A leucine on the surface of the target, ribonuclease VapC22 from Moraxella, marks the binding site, with aromatic side chains beside it and a stretch of polar groups beyond. A 74-residue minibinder lays its second helix across both regions. All structures and binding outcomes here come from computational prediction, not from measurement.

Target sequence: MLLLDTHIWIYWQNQQKLPQNIVNEIQNADGLAVSIISCWEVAQLIRKGKVGLPIKLEYWIELATANVKILPINKEIALLSERLDFHHKDPADRFIIATSIVYQMPVVSLDTVLPKYREIERLLIN

Starting binder: SNLTIAEQVEEAEARVRAQEVIVEAVEGRLAAAEPGSEEYEAIERELDKNKYDLFAYQQEARVLRRKLYRQQNQ

Predicted starting complex, target first:
């Protein structure tokens, strides 16, 4: 089971170019997951004009979540997200990191800030 | 049901290619229609539906290709 960060999920779902090692990791995984916060983050990115989708947001979400597991934010994840060092100002990134730690699930990300979290050193796929 | 995973991939990819042609044709019709007209809005809705189908078929092909990749790397 492999956790995708929001940008990896968007690129994968839209068939946008990803580094071959990332493509191989996703293709070899027995299952794919995203945090529920990534659904919120996609909606936020669209509202802010930061990304465009090939289809309307509600349809994109329906299809993009059909074959991935959506991981909820429970109490443990919520509390852990605030105990992490604040390398990211945006809480969405900390929720994703906390989700990876709580589930002990490898996370795929090309975010240059994620390597600064010592807690995910053995979980980060970049 | 009688198809191998590889044959299912080929069938799914063929469906994607067929749908790409349909989307391109609808885009051409939209470009030729008068913006703001009832015809333009009707073609826009048709385009939205066909883009949804294209995206769905692309997802099906990806799921099958992952299955094939994992089968070949077992």
């Amino acid at each position: 089971m492999l956790l995708l960060d929001t940008h990896i999920w968007i690129y994968w779902q839209n068939q946008q170019k990803l580094p071959q090692n990332i493509v191989n990791e996703i293709q070899n995984a027995d299952g794919l997951a995203v945090s529920i916060i990534s659904c919120w983050e996609v909606a936020q990115l669209i509202r802010k004009g930061k990304v465009g989708l090939p289809i309307k947001l509600e349809y994109w979400i329906e299809l993009a979540t059909a074959n991935v597991k959506i991981l909820p934010i429970n109490k443990e994840i919520a509390l852990l997200s605030e105990r992490l060092d604040f390398h990211h100002k945006d809480p969405a990134d900390r929720f994703i990191i906390a989700t990876s730690i709580v589930y002990q699930m490898p996370v795929v990300s090309l975010d240059t800030v994620l390597p600064k979290y010592r807690e995910i050193e053995r979980l980060l796929i970049n | 049901s009688n198809l191998t995973i590889a044959e299912q991939v080929e069938e799914a990819e063929a469906r994607v290619r067929a749908q790409e042609v349909i989307v391109e044709a609808v885009e051409g019709r939209l470009a030729a229609a008068e913006p703001g007209s009832e015809e333009y809005e009707a073609i826009e809705r048709e385009l939205d539906k066909n883009k949804y189908d294209l995206f769905a078929y692309q997802q099906e092909a990806r799921v099958l290709r992952r299955k094939l990749y994992r089968q070949q790397n077992q």

Each mutant is built on the parent, the best design so far, and compared with it. Substitutions are always in the binder.

What does K51F+R70D do? Predicted binding is far weaker. In the parent, K51 grazes target P54 and I55, while R70 hydrogen-bonds to the backbone of target N28 and A29. The mutant cannot be placed reliably. Aspartate may be repelled by target D30, but neither substitution can be blamed alone.

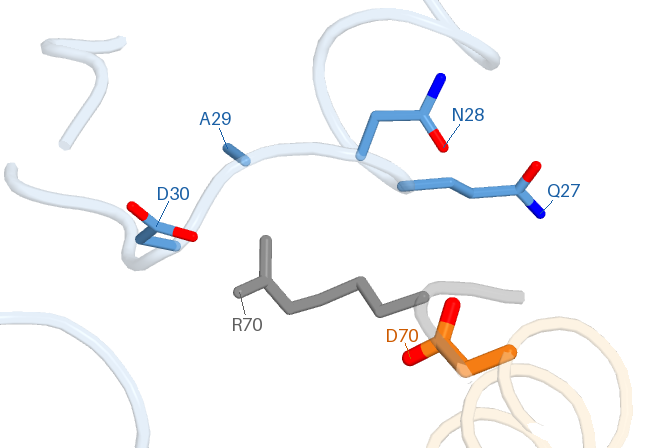
R70D near target Q27, N28, A29 and D30, with the old side chain gray, the new one orange and target residues blue. The close-ups each come from a single predicted structure, whose polar contacts are dashed; a bond that most other predictions lack is treated as absent in the text.

How does Q58L fare? It is predicted to be neutral. The binder's glutamine touches and hydrogen-bonds to target Q15, whereas the leucine mutant has only a backbone hydrogen bond there. New contacts elsewhere, including a salt bridge from binder R70 to target D30, may compensate. The parent stays.

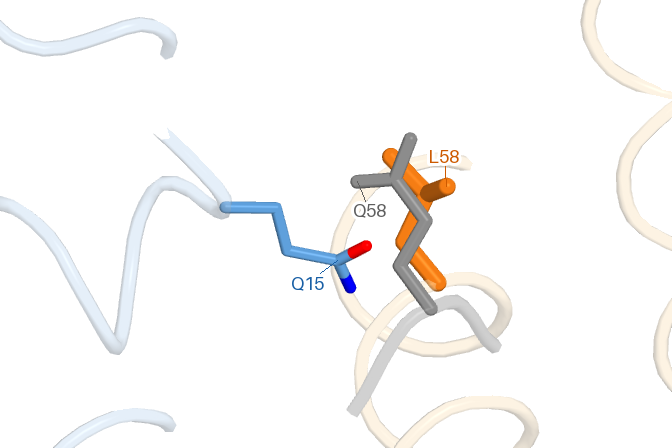
Q58L beside target Q15.

What comes of Y69R? Predicted affinity is about the same, so it is not kept. Arginine rests against target Q27 and N28 as tyrosine does and adds hydrogen bonds to both, but binder Q59 loses contact with target L63, perhaps offsetting the gain.

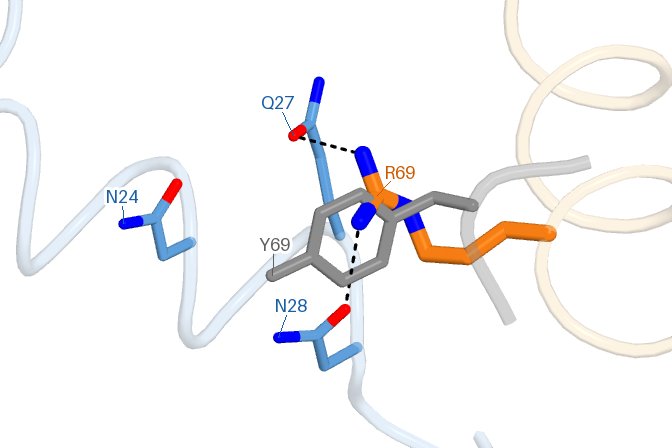
Y69R with target N24, Q27 and N28.

Does Q59D+V63L change anything? The pair is expected neither to help nor to hurt, and is set aside. Binder D59 keeps the hydrogen bond to target Q13 but no longer reaches target L63. The binder's new leucine meets target N67 just as valine does.

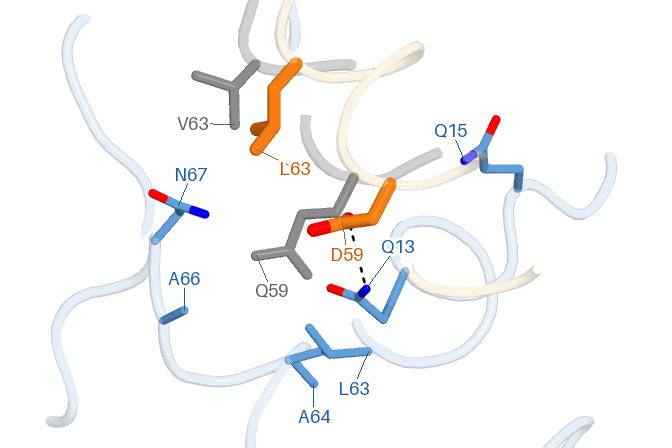
Q59D+V63L among target Q13, Q15, L63 and N67.

What about Y40W+Q59K? This mutant is a better predicted binder and becomes the parent. Binder position 40 has no lasting target contact before or after. K59 still lies against target L63 but gives up glutamine's hydrogen bonds, while binder R62 gains one to the backbone of target W12. These contacts do not clearly explain the gain, and neither substitution can take sole credit.

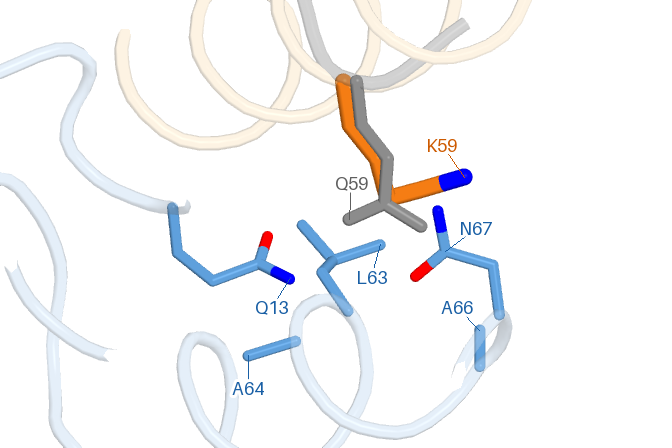
Q59K near target Q13, L63 and N67.

What happens with R70F? Predicted affinity is much lower. Phenylalanine still touches target N28, but loses arginine's contact with target D30 and its hydrogen bonds to the target backbone at N28 and A29. Backbone carbonyls beside an acidic residue probably favor a positively charged hydrogen-bond donor over a nonpolar ring.

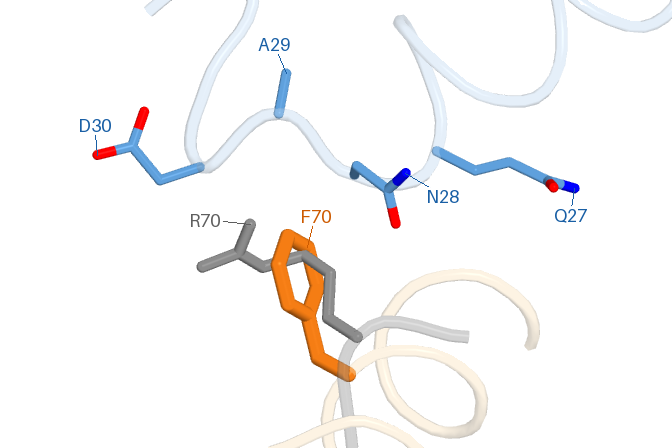
R70F facing target N28, A29 and D30.

How does Y69R do in the current parent? Here it is predicted to be deleterious. Arginine keeps tyrosine's contacts with target Q27 and N28, but this time hydrogen-bonds only to Q27. Binder R62 loses its bond to target W12, and binder R70 its packing against target N28. The effect of a substitution seems to depend on the surrounding sequence.

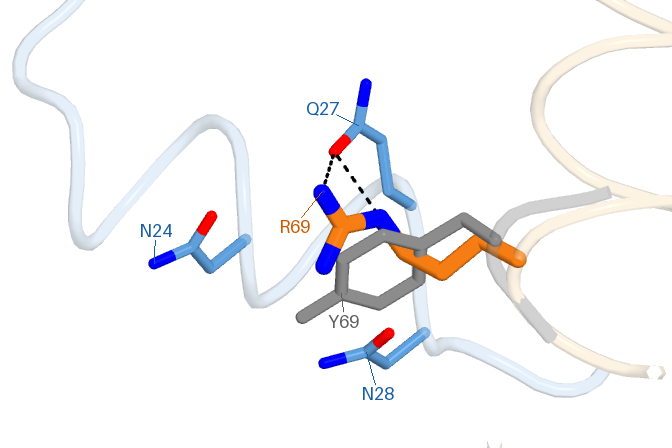
Y69R alongside target N24, Q27 and N28.

What is the effect of Y52F? Predicted binding is weaker. Both rings sit against target Y59 and L63, so the contacts offer no explanation. Only a hydroxyl is removed, which suggests that it contributes in some less direct way.

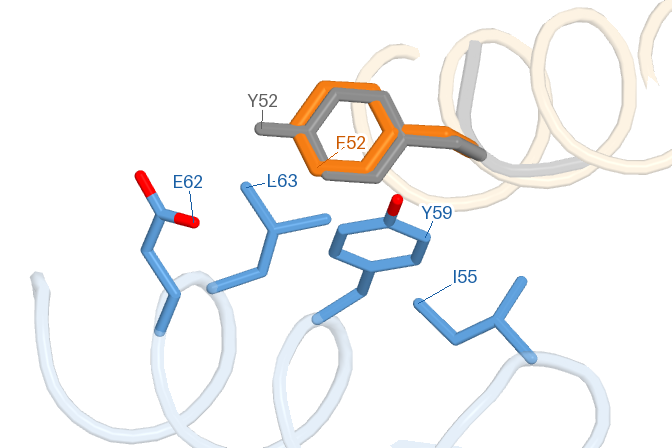
Y52F with target I55, Y59, E62 and L63.

And R66F? It is expected to hurt. Phenylalanine preserves the packing against target W12 and Q27, but cannot replace arginine's hydrogen bonds to the backbone of target I26 and A29. Binder R62 also loses some contact with target Q13. Filling this space is apparently not enough.

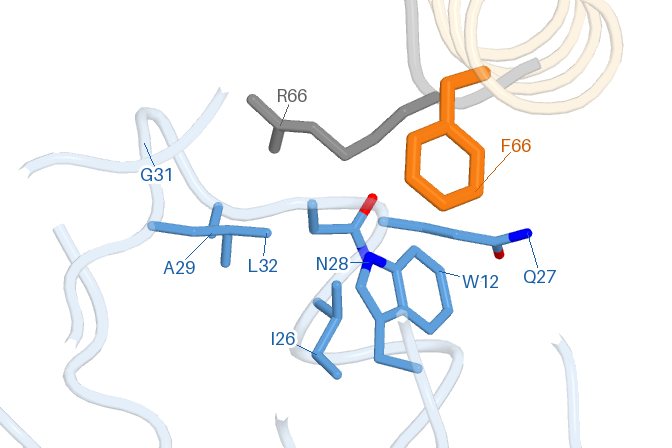
R66F amid target W12, I26, Q27 and A29.

Does A56S matter? Predicted binding is essentially unchanged, and alanine stays. Either side chain nestles against target L63, so this position seems to tolerate a hydroxyl on a small residue.

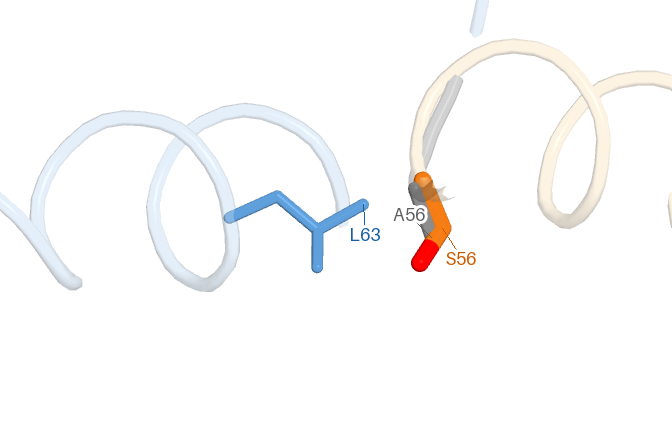
A56S next to target L63.

What follows from R62N? Predicted binding is stronger, and the substitution is carried forward. Arginine contacts target W12, Q13 and Q15, whereas asparagine only brushes W12 and Q15. Meanwhile binder K59 leaves target L63 to lie against target Q13 and hydrogen-bond to its backbone. The shorter, neutral side chain may make room for the lysine and relieve repulsion between neighboring positive charges.

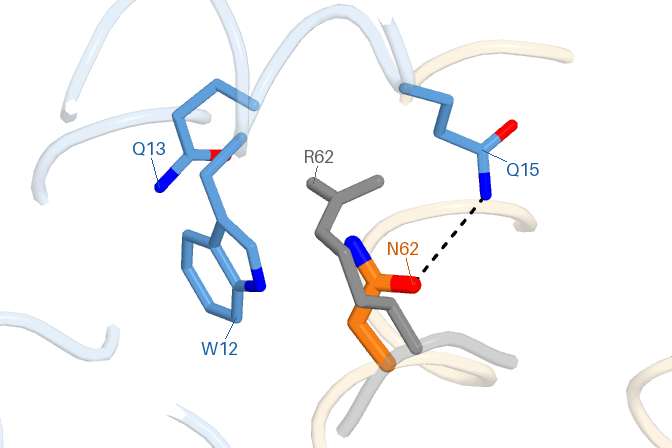
R62N near target W12, Q13 and Q15.

How does F55W+R66E compare? It is a far poorer predicted binder, with no dependable bound arrangement. In the parent, F55 sits among target Q13, P54, I55, W60 and L63, and R66 bonds to the target backbone. Tryptophan may be too bulky, and glutamate cannot donate those hydrogen bonds, but the two effects cannot be separated.

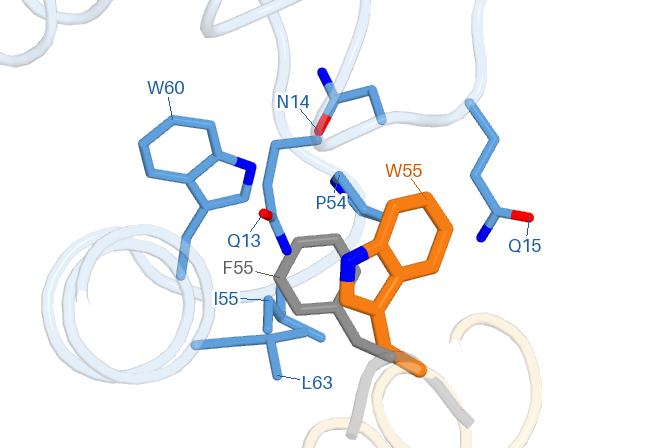
F55W among target Q13, P54, I55, W60 and L63.

What does E27K bring? The charge reversal is predicted to be neutral and is not retained. This position lies on the binder's first helix, and neither side chain makes persistent contact with the target, which probably accounts for the indifference.

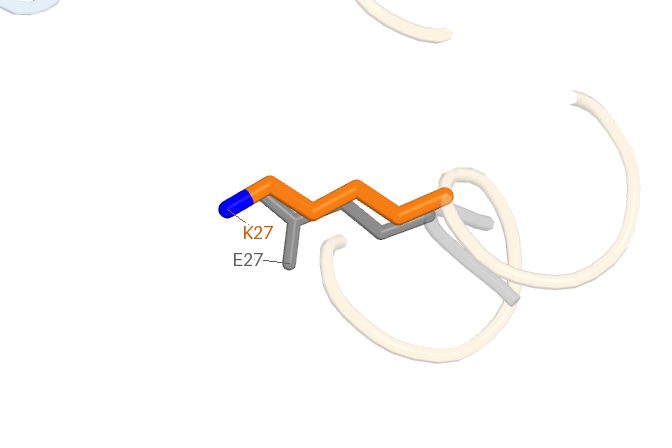
E27K, with no target residue close enough to be drawn.

How does R65Q turn out? Predicted affinity is higher, making this mutant the parent. Arginine skims target Q15 and glutamine skims target Q27, so direct contacts say little about why. One possibility is that a helix already carrying K59, R66 and R70 benefits from shedding a positive charge that has no firm partner.

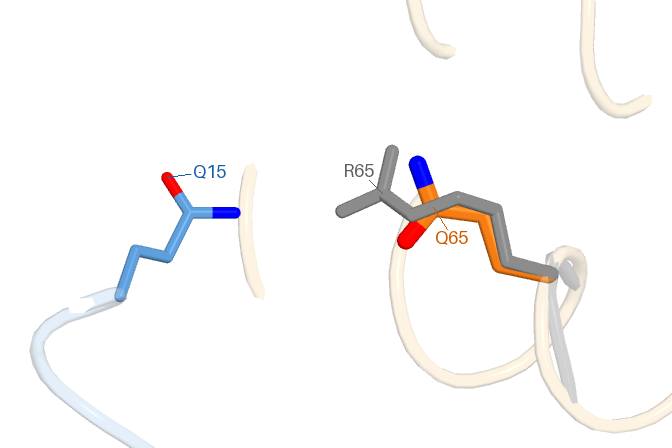
R65Q beside target Q15.

What about K51V? It is predicted to be strongly deleterious. Lysine makes only glancing contact with target P54 and I55, yet with valine no convincing complex emerges. So slight a contact does not explain the loss. Valine is a poor helix former, but the earlier mutant containing K51F also lacks a reliable placement, so lysine's charge or flexibility may matter.

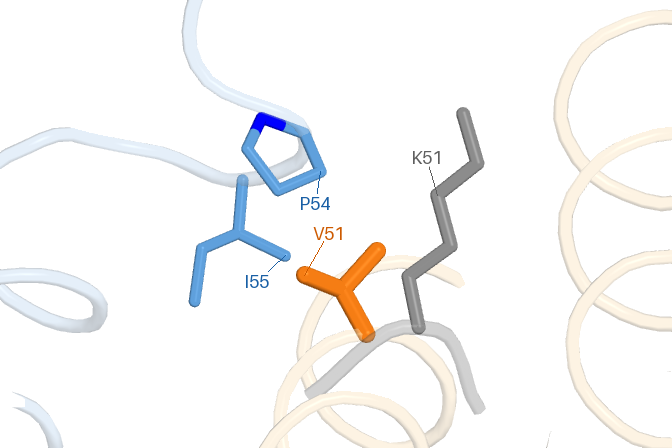
K51V near target P54 and I55.

What is the result of Q58T+Q65T? The mutant is a poorer predicted binder. T58 still touches target Q15 and T65 remains at the fringe of target Q27, while binder R70 loses its packing against target N28. Threonine branches close to the backbone and may unsettle the helix, though either substitution could be responsible.

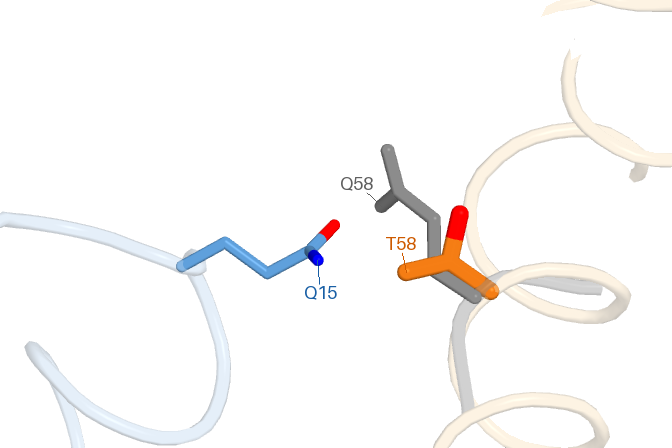
Q58T next to target Q15.

Where does R66L lead? Predicted binding is much weaker. Leucine retains contact with target Q27 but loses target W12 and L32, along with the backbone hydrogen bonds to target I26 and A29. Binder V63 and R70 lose packing too. Taken with R66F, this suggests that the position needs both arginine's reach and its polar tip.

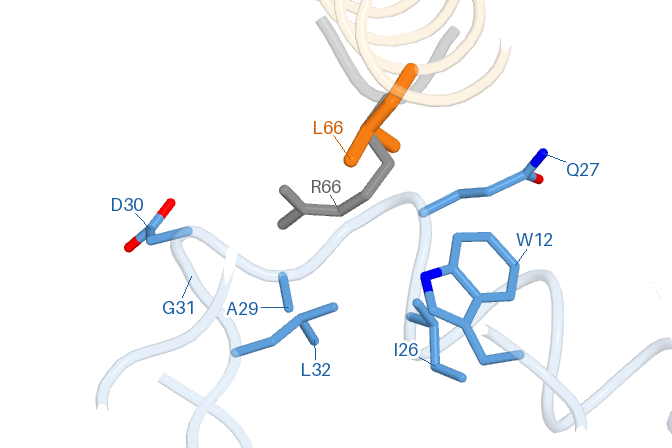
R66L amid target W12, I26, Q27, A29 and L32.

What does N62R do? It is expected to hurt greatly. In this parent, N62 hydrogen-bonds to target Q15. Arginine regains contacts with target W12, Q13 and Q15, but binder K59 loses its hydrogen bonds to target Q13 and returns to target L63. This mirrors R62N and supports the idea that the two long, positive side chains compete for the same glutamine.

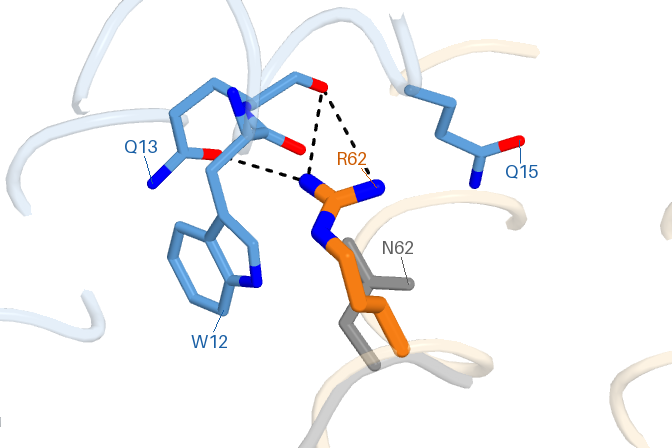
N62R with target W12, Q13 and Q15.

The best design overall carries Y40W+Q59K+R62N+R65Q. Its predicted binding is far stronger than that of the starting binder, and its interface is modelled with confidence.

Final binder: SNLTIAEQVEEAEARVRAQEVIVEAVEGRLAAAEPGSEEWEAIERELDKNKYDLFAYQKEANVLQRKLYRQQNQ

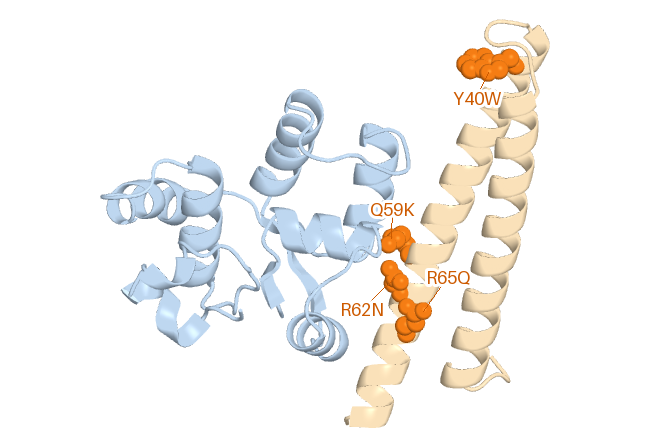
The final complex, with the target pale blue, the binder pale orange and the side chains that differ from the start as orange spheres.

So what does this target want from a binder? The predictions favor a helix that covers the hydrophobic patch around target L63 with Y52, F55 and a small residue at 56, with tyrosine preferred to phenylalanine at 52. In the middle, they favor binder K59 bonding to target Q13, the short, neutral N62 facing target Q15, and glutamine over arginine at 65. Farther along, binder V63 meets target N67 and binder Y69 covers target Q27 and N28, while arginines at 66 and 70 donate hydrogen bonds to the target backbone around I26 and A29. The predictions disfavor nonpolar replacements for those arginines, an arginine at 62 alongside K59, and valine in place of K51. Acidic residues at 66 or 70 and tryptophan at 55 also look risky, although each appears only in a double mutant.